# A helical minibinder against a Cardiobacterium acetyltransferase

The starting design was a 70-residue minibinder that laid its second helix across a GNAT family N-acetyltransferase from Cardiobacterium. Nobody measured binding here; every structure and outcome is a computed prediction.

Target: MADLTYRTMTAADILAALALWRSIPGLALDAADEPAALAAFLERNPELSEVALANGNIIATLLCGEDGRRATFYHLAVAEHWRGHGIAHHLLTRAENRLRARGITKMRLLVLGDNALGNAYWPKQGWRQQTELNYYSKSLI

Starting design: NEPKKQVDWIKEEFEEMKKAGDYDKSYLRWLKANAETAYYDPETRKLMSDEEKKEYEKIIKELKEVMKKN

The binder's Trp30 sat centrally, against target Ser23, Asn57, Ile59 and His81. To one side, binder Ser26, Tyr27 and Arg29 met the target loops carrying Pro25, Glu80 and His81. To the other, binder Ala33, Asn34, Thr37 and Asp41 followed the target helix from Ser23 to Leu15.

Each design was made from, and compared with, the best so far, called the reference. All substitutions were in the binder.

## The central helix and its flanks

The first design changed Gln6 to Lys, at a first-helix position without steady target contact. In summary, Lys6 was a predicted setback. The binder could no longer be placed reliably, which the contacts did not explain.

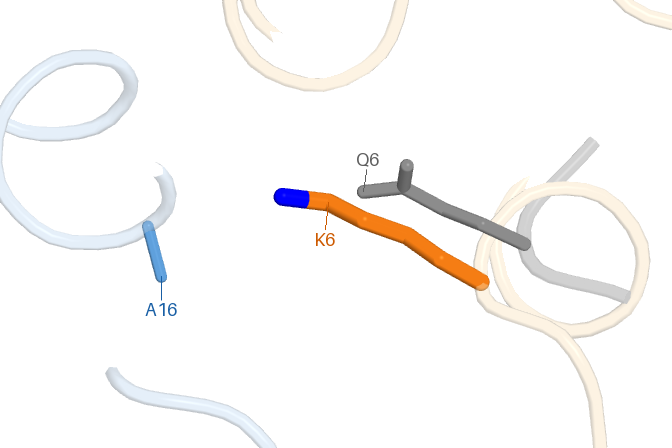
Gln6 to Lys near target Ala16, with the old side chain gray, the new one orange and the target blue. Dashes in these pictures mark polar contacts in a single prediction; some don't hold up in repeat predictions, and the text doesn't count them.

Asp41 to Ile altered a loop residue resting on target Leu15. With Ile41, affinity was predicted to fall. No dependable pose emerged; perhaps this loop preferred a small polar residue, even beside a leucine.

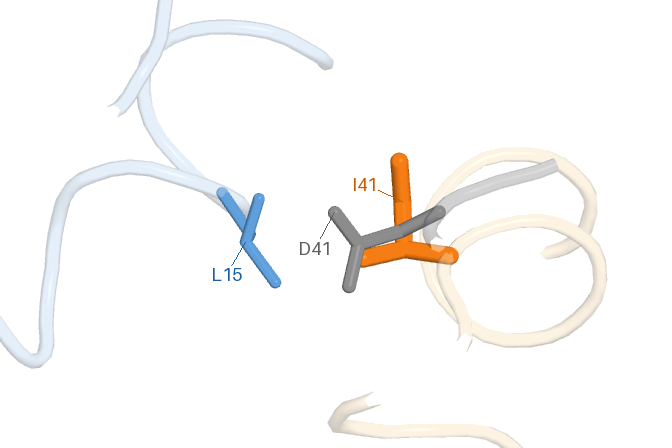
Asp41 to Ile beside target Leu15.

Trp30 to Leu replaced the central ring, while Thr37 to Asp replaced a residue that touched target Leu15 and Ala19 and hydrogen-bonded to target Arg22. The pair was expected to weaken the complex. Its arrangement became uncertain, and lost packing at either position could have been responsible.

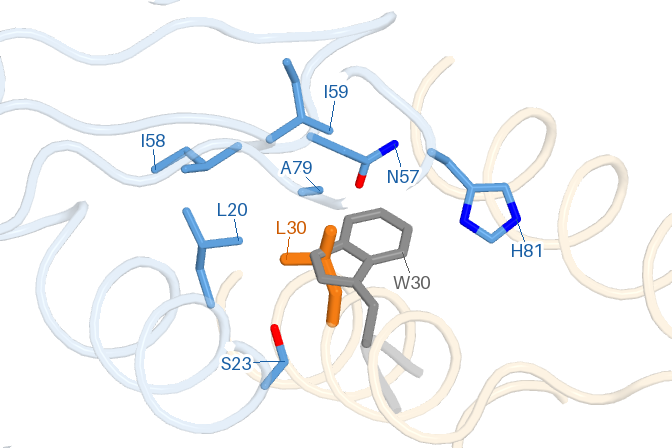
Trp30 to Leu among target Ser23, Asn57, Ile59 and His81.

The next design combined Gln6 to Lys, Ser26 to Gly, Tyr27 to Leu and Trp30 to Phe. Gln6 had no steady partner, Ser26 met target Glu80, Tyr27 met target His81, and Trp30 held the centre. The prediction was a large improvement, and this became the reference.

Phe30 now lay against target Leu20, Ile59, Ala79 and Trp82, and Leu27 against target His81 and Trp82. Lys6 and Gly26 only grazed target Asn57 and Glu80, respectively. Binder Asp24 gained a hydrogen bond to target His81, while binder Arg29 lost one to the backbone of target Ser23, and binder Ala33 left target Ala19. Smaller hydrophobic side chains plausibly fitted this nonpolar patch better, though no single substitution could take the credit.

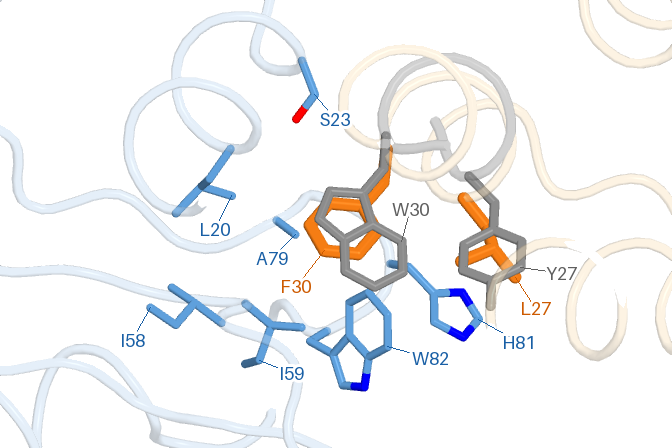
Trp30 to Phe and Tyr27 to Leu, with target Leu20, Ile59, Ala79, His81 and Trp82.

Asp24 to Arg, Leu27 to Ile, Arg29 to Asn and Ala33 to Ile came together. On the target, Asp24 had bonded to His81, Leu27 had touched His81 and Trp82, Arg29 had touched Pro25 and formed a salt bridge with Glu80, and Ala33 had met Arg22 and Ser23. With these substitutions, predicted affinity fell sharply. No reliable placement remained, possibly reflecting lost polar pairings or crowding at position 33.

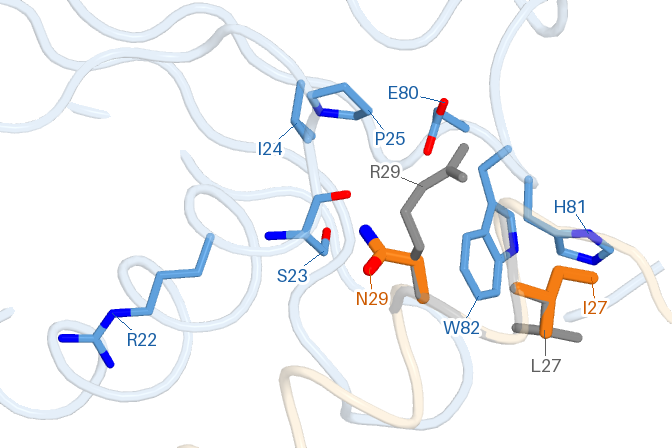
Leu27 to Ile and Arg29 to Asn, overlaid on the reference pose near target Pro25, Glu80, His81 and Trp82.

## The supporting helices

Trp9 to Thr changed a first-helix residue lying against target Asn57. This was expected to weaken the complex. Threonine scarcely reached that asparagine, suggesting that the broad indole had supplied useful packing.

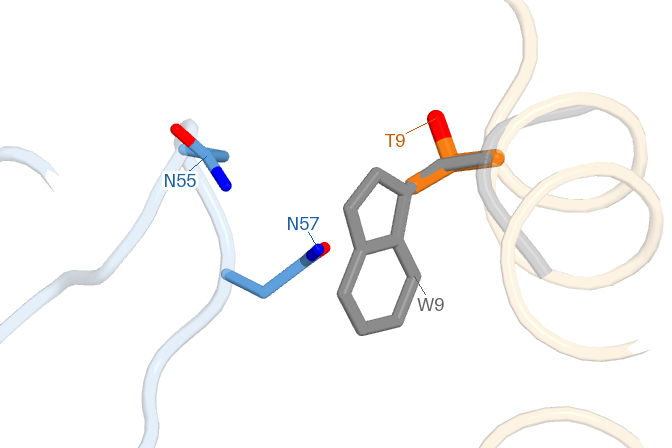
Trp9 to Thr beside target Asn55 and Asn57.

Leu47 to Lys changed a third-helix position with no lasting target contact. It amounted to a neutral change in the prediction, and the reference stayed. Lysine found no partner either, which probably explained the indifference.

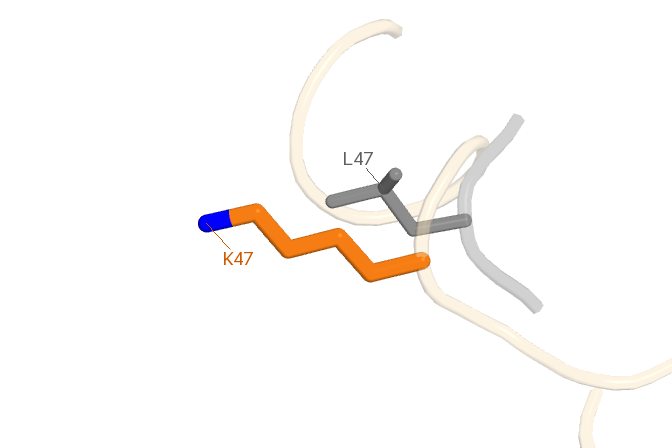
Leu47 to Lys, with no target residue nearby.

## Along the binding face

One design carried Arg29 to Phe, Asn34 to Pro, Asp41 to Lys and Thr44 to Ser. Arg29 had engaged target Pro25 and Glu80, Asn34 had met target Ala19, and Asp41 had touched target Leu15, which Thr44 merely brushed. Affinity was predicted to drop steeply. The pose was unresolved; a mid-helix proline and removal of the salt bridge were both plausible causes.

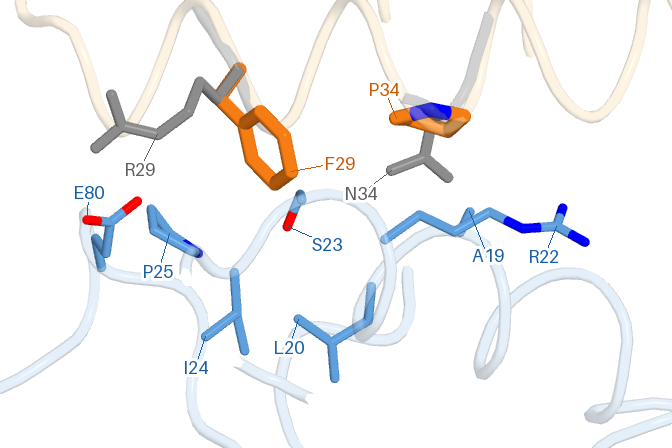
Arg29 to Phe and Asn34 to Pro, overlaid on the reference pose near target Ala19, Pro25 and Glu80.

Another carried Arg29 to Lys, Phe30 to Gly, Ala33 to Ser and Thr37 to Ser. The original residues had spanned the target's Glu80, nonpolar patch and helix. This set was expected to weaken the complex greatly. No trustworthy pose formed. Glycine presumably left the patch empty and loosened the binder's helix, although its effect was not isolated.

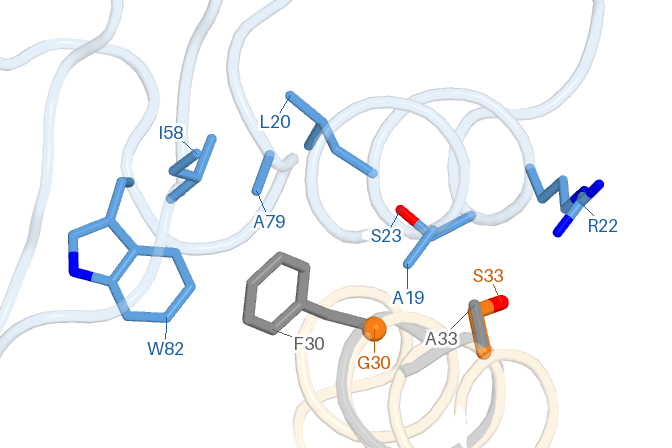
Phe30 to Gly and Ala33 to Ser, overlaid on the reference pose near target Leu20, Arg22, Ser23 and Trp82.

Asp24 to Tyr and Leu27 to Met changed two partners of target His81, the second also touching target Trp82. The computed result was a setback. Met27 kept both contacts, and binder Arg29 and Phe30 picked up target Ser23, but Tyr24 leaned on the histidine without a hydrogen bond. Losing that bond may have outweighed the gains.

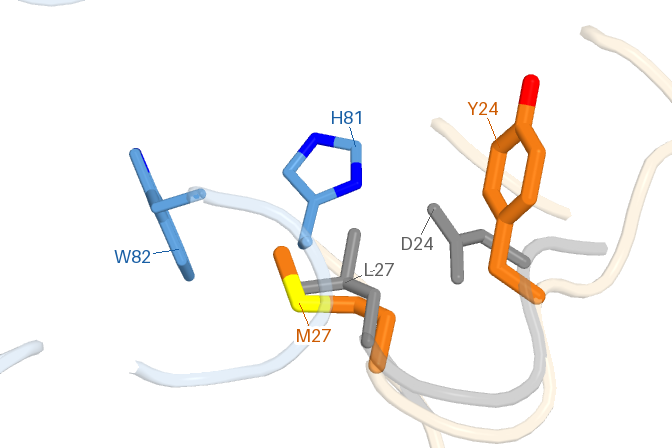
Asp24 to Tyr and Leu27 to Met beside target His81 and Trp82.

## Outside the contact surface

Pro3 to Leu altered the start of the first helix, which had no steady hold on the target there. With Leu3, predicted affinity rose, and this became the reference. Leucine also stayed clear, but binder Arg29 regained its bond to the backbone of target Ser23, Phe30 touched that serine, and Ala33 returned to target Ala19. The effect was presumably indirect, perhaps through the helix's conformation.

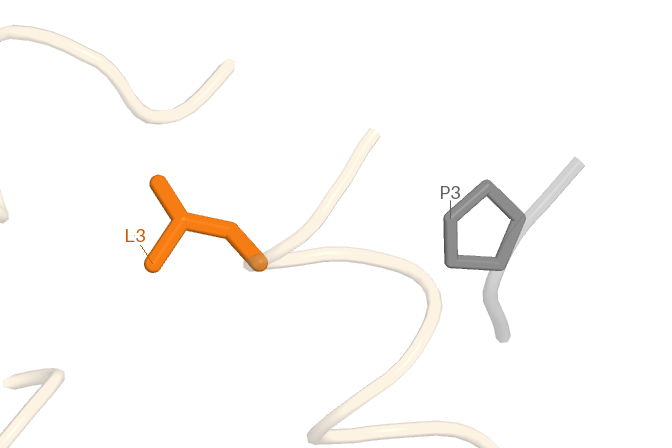
Pro3 to Leu, with the old binder overlaid on the new pose and no target residue nearby.

Ile59 to Val trimmed the binder's own Ile59, a fourth-helix residue off the interface. It was expected to leave the complex essentially unchanged, and was not kept. Valine made no steady contact either, so the missing carbon apparently mattered little.

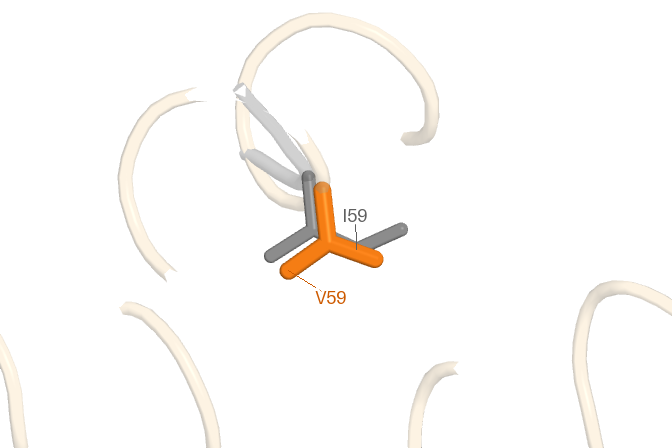
Binder Ile59 to Val, with no target residue nearby.

Glu13 to Ser changed another first-helix residue lacking a target partner. In sum, the prediction was neutral, and the reference stood. Serine remained unengaged, while binder Phe30 traded target Ser23 for target Ile58, seemingly an even exchange.

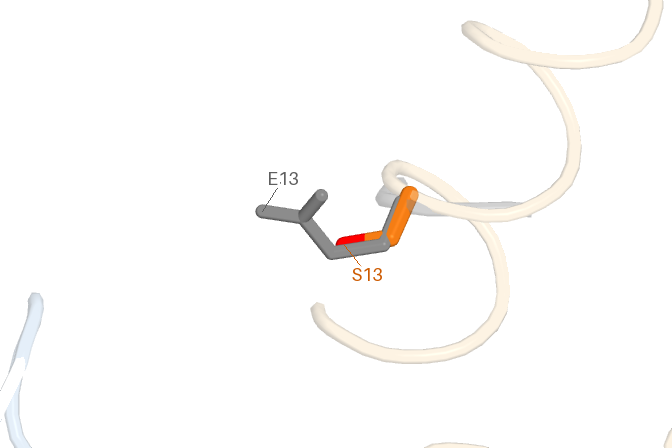
Glu13 to Ser, with no target residue nearby.

## The target's nonpolar patch and neighbouring helix

Leu27 to Pro replaced the side chain spanning target His81 and Trp82. With proline, affinity was predicted to fall. Pro27 reached only the histidine, binder Asp24 lost its hydrogen bond, and binder Phe30 exchanged target Trp82 for His81. Proline likely disturbed the helix and the contacts around it.

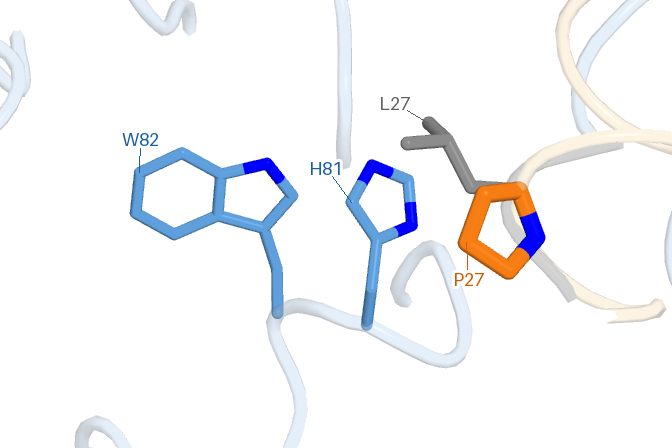
Leu27 to Pro beside target His81 and Trp82.

Trp9 to Tyr and Thr37 to Tyr changed, respectively, a partner of target Asn57 and a partner of target Leu15, Ala19 and Arg22. A much weaker complex was expected. The binder's position became uncertain; a ring may have been too bulky at 37, though losing Trp9 could also have contributed.

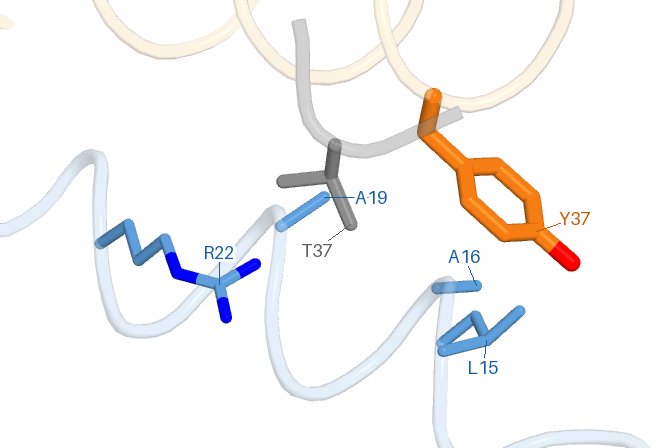
Thr37 to Tyr among target Leu15, Ala19 and Arg22.

Leu27 to Phe again changed the contact with target His81 and Trp82. The prediction was a large setback. Phenylalanine kept both partners, and only binder Phe30's contact with target Ser23 disappeared. The contacts did not explain so large a drop, though a rigid ring may have fitted poorly.

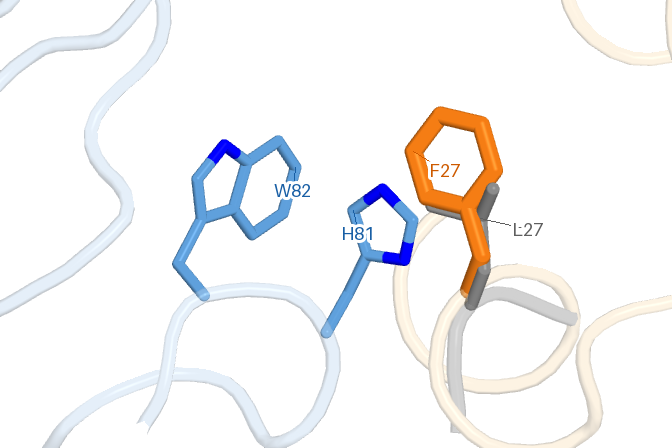
Leu27 to Phe beside target His81 and Trp82.

Ala38 to Leu accompanied Asp41 to Thr; the alanine had no steady contact, while the aspartate rested on target Leu15. With both, predicted affinity rose, and this became the reference. Thr41 kept that contact, and Leu38 lightly touched the same leucine. Binder Lys6 gained a hydrogen bond to target Asn57, while binder Arg29 and Phe30 let go of target Ser23. Less charged surroundings may have suited the target leucine, but neither substitution was tested alone.

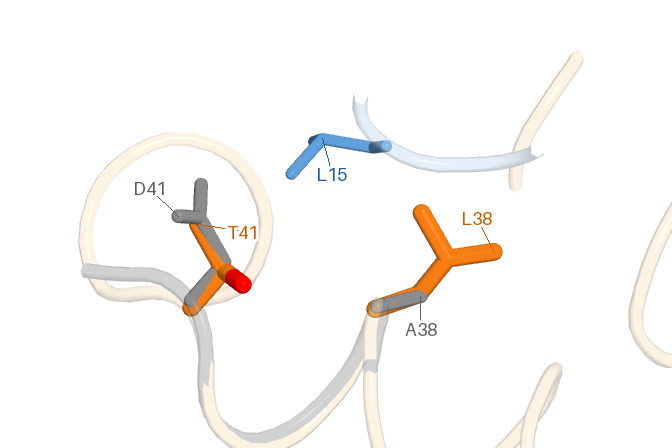
Ala38 to Leu and Asp41 to Thr around target Leu15.

Phe30 to Tyr changed the ring in the nonpolar patch, and Ala33 to Val enlarged a residue facing target Ala19, Arg22 and Ser23. Together they were expected to weaken the complex. Both kept their partners, and Tyr30 added a hydrogen bond to the backbone of target Ile58. Binder Lys6 and Arg29 gained contacts with target Asn57 and Ser23, respectively, but binder Asn34 lost target Ala19. Burying a hydroxyl, or wedging valine between the helices, may have cost more than the new contacts repaid.

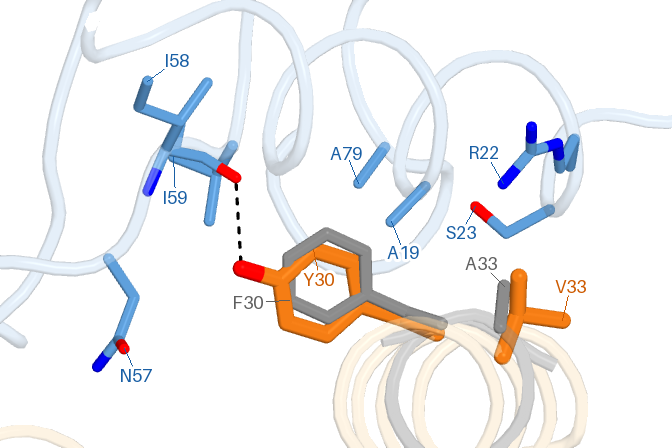
Phe30 to Tyr and Ala33 to Val, with target Ala19, Ser23, Ile58 and Ile59.

## The whole interface

The best design carried Pro3 to Leu, Gln6 to Lys, Ser26 to Gly, Tyr27 to Leu, Trp30 to Phe, Ala38 to Leu and Asp41 to Thr. Its interface was confidently modelled, and its predicted binding was far better than at the start.

Final design: NELKKKVDWIKEEFEEMKKAGDYDKGLLRFLKANAETLYYTPETRKLMSDEEKKEYEKIIKELKEVMKKN

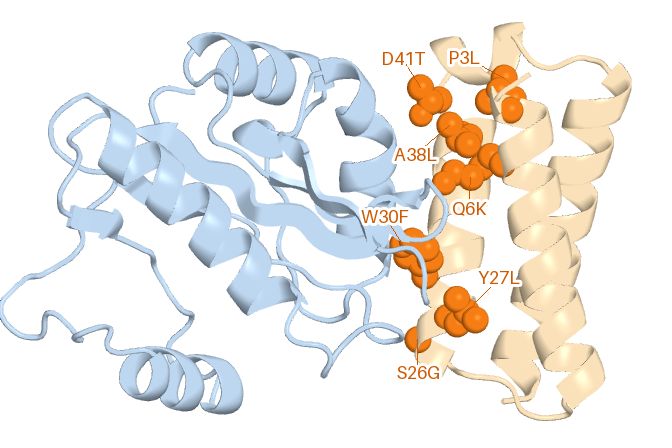
The final complex, with the target pale blue, the binder pale orange and substituted side chains as orange spheres.

The predictions favored a hydrophobic centre: phenylalanine at binder position 30 against target Leu20, Ile59, Ala79 and Trp82, and leucine at 27 against target His81 and Trp82. Around it, the favored binder offered Asp24 to target His81, Arg29 to target Glu80, and Lys6 and the broad Trp9 to target Asn57. It faced the target helix with compact side chains at 33, 34 and 37, and target Leu15 with Thr41 alongside Leu38.

The predictions disfavored proline or phenylalanine at binder position 27, threonine at 9, isoleucine at 41, and Lys6 alone in the starting design. Combinations that stripped the ring from 30 or enlarged 33 or 37 also fared worse. Overall, they appeared to favor side chains of the appropriate size over simply adding contacts.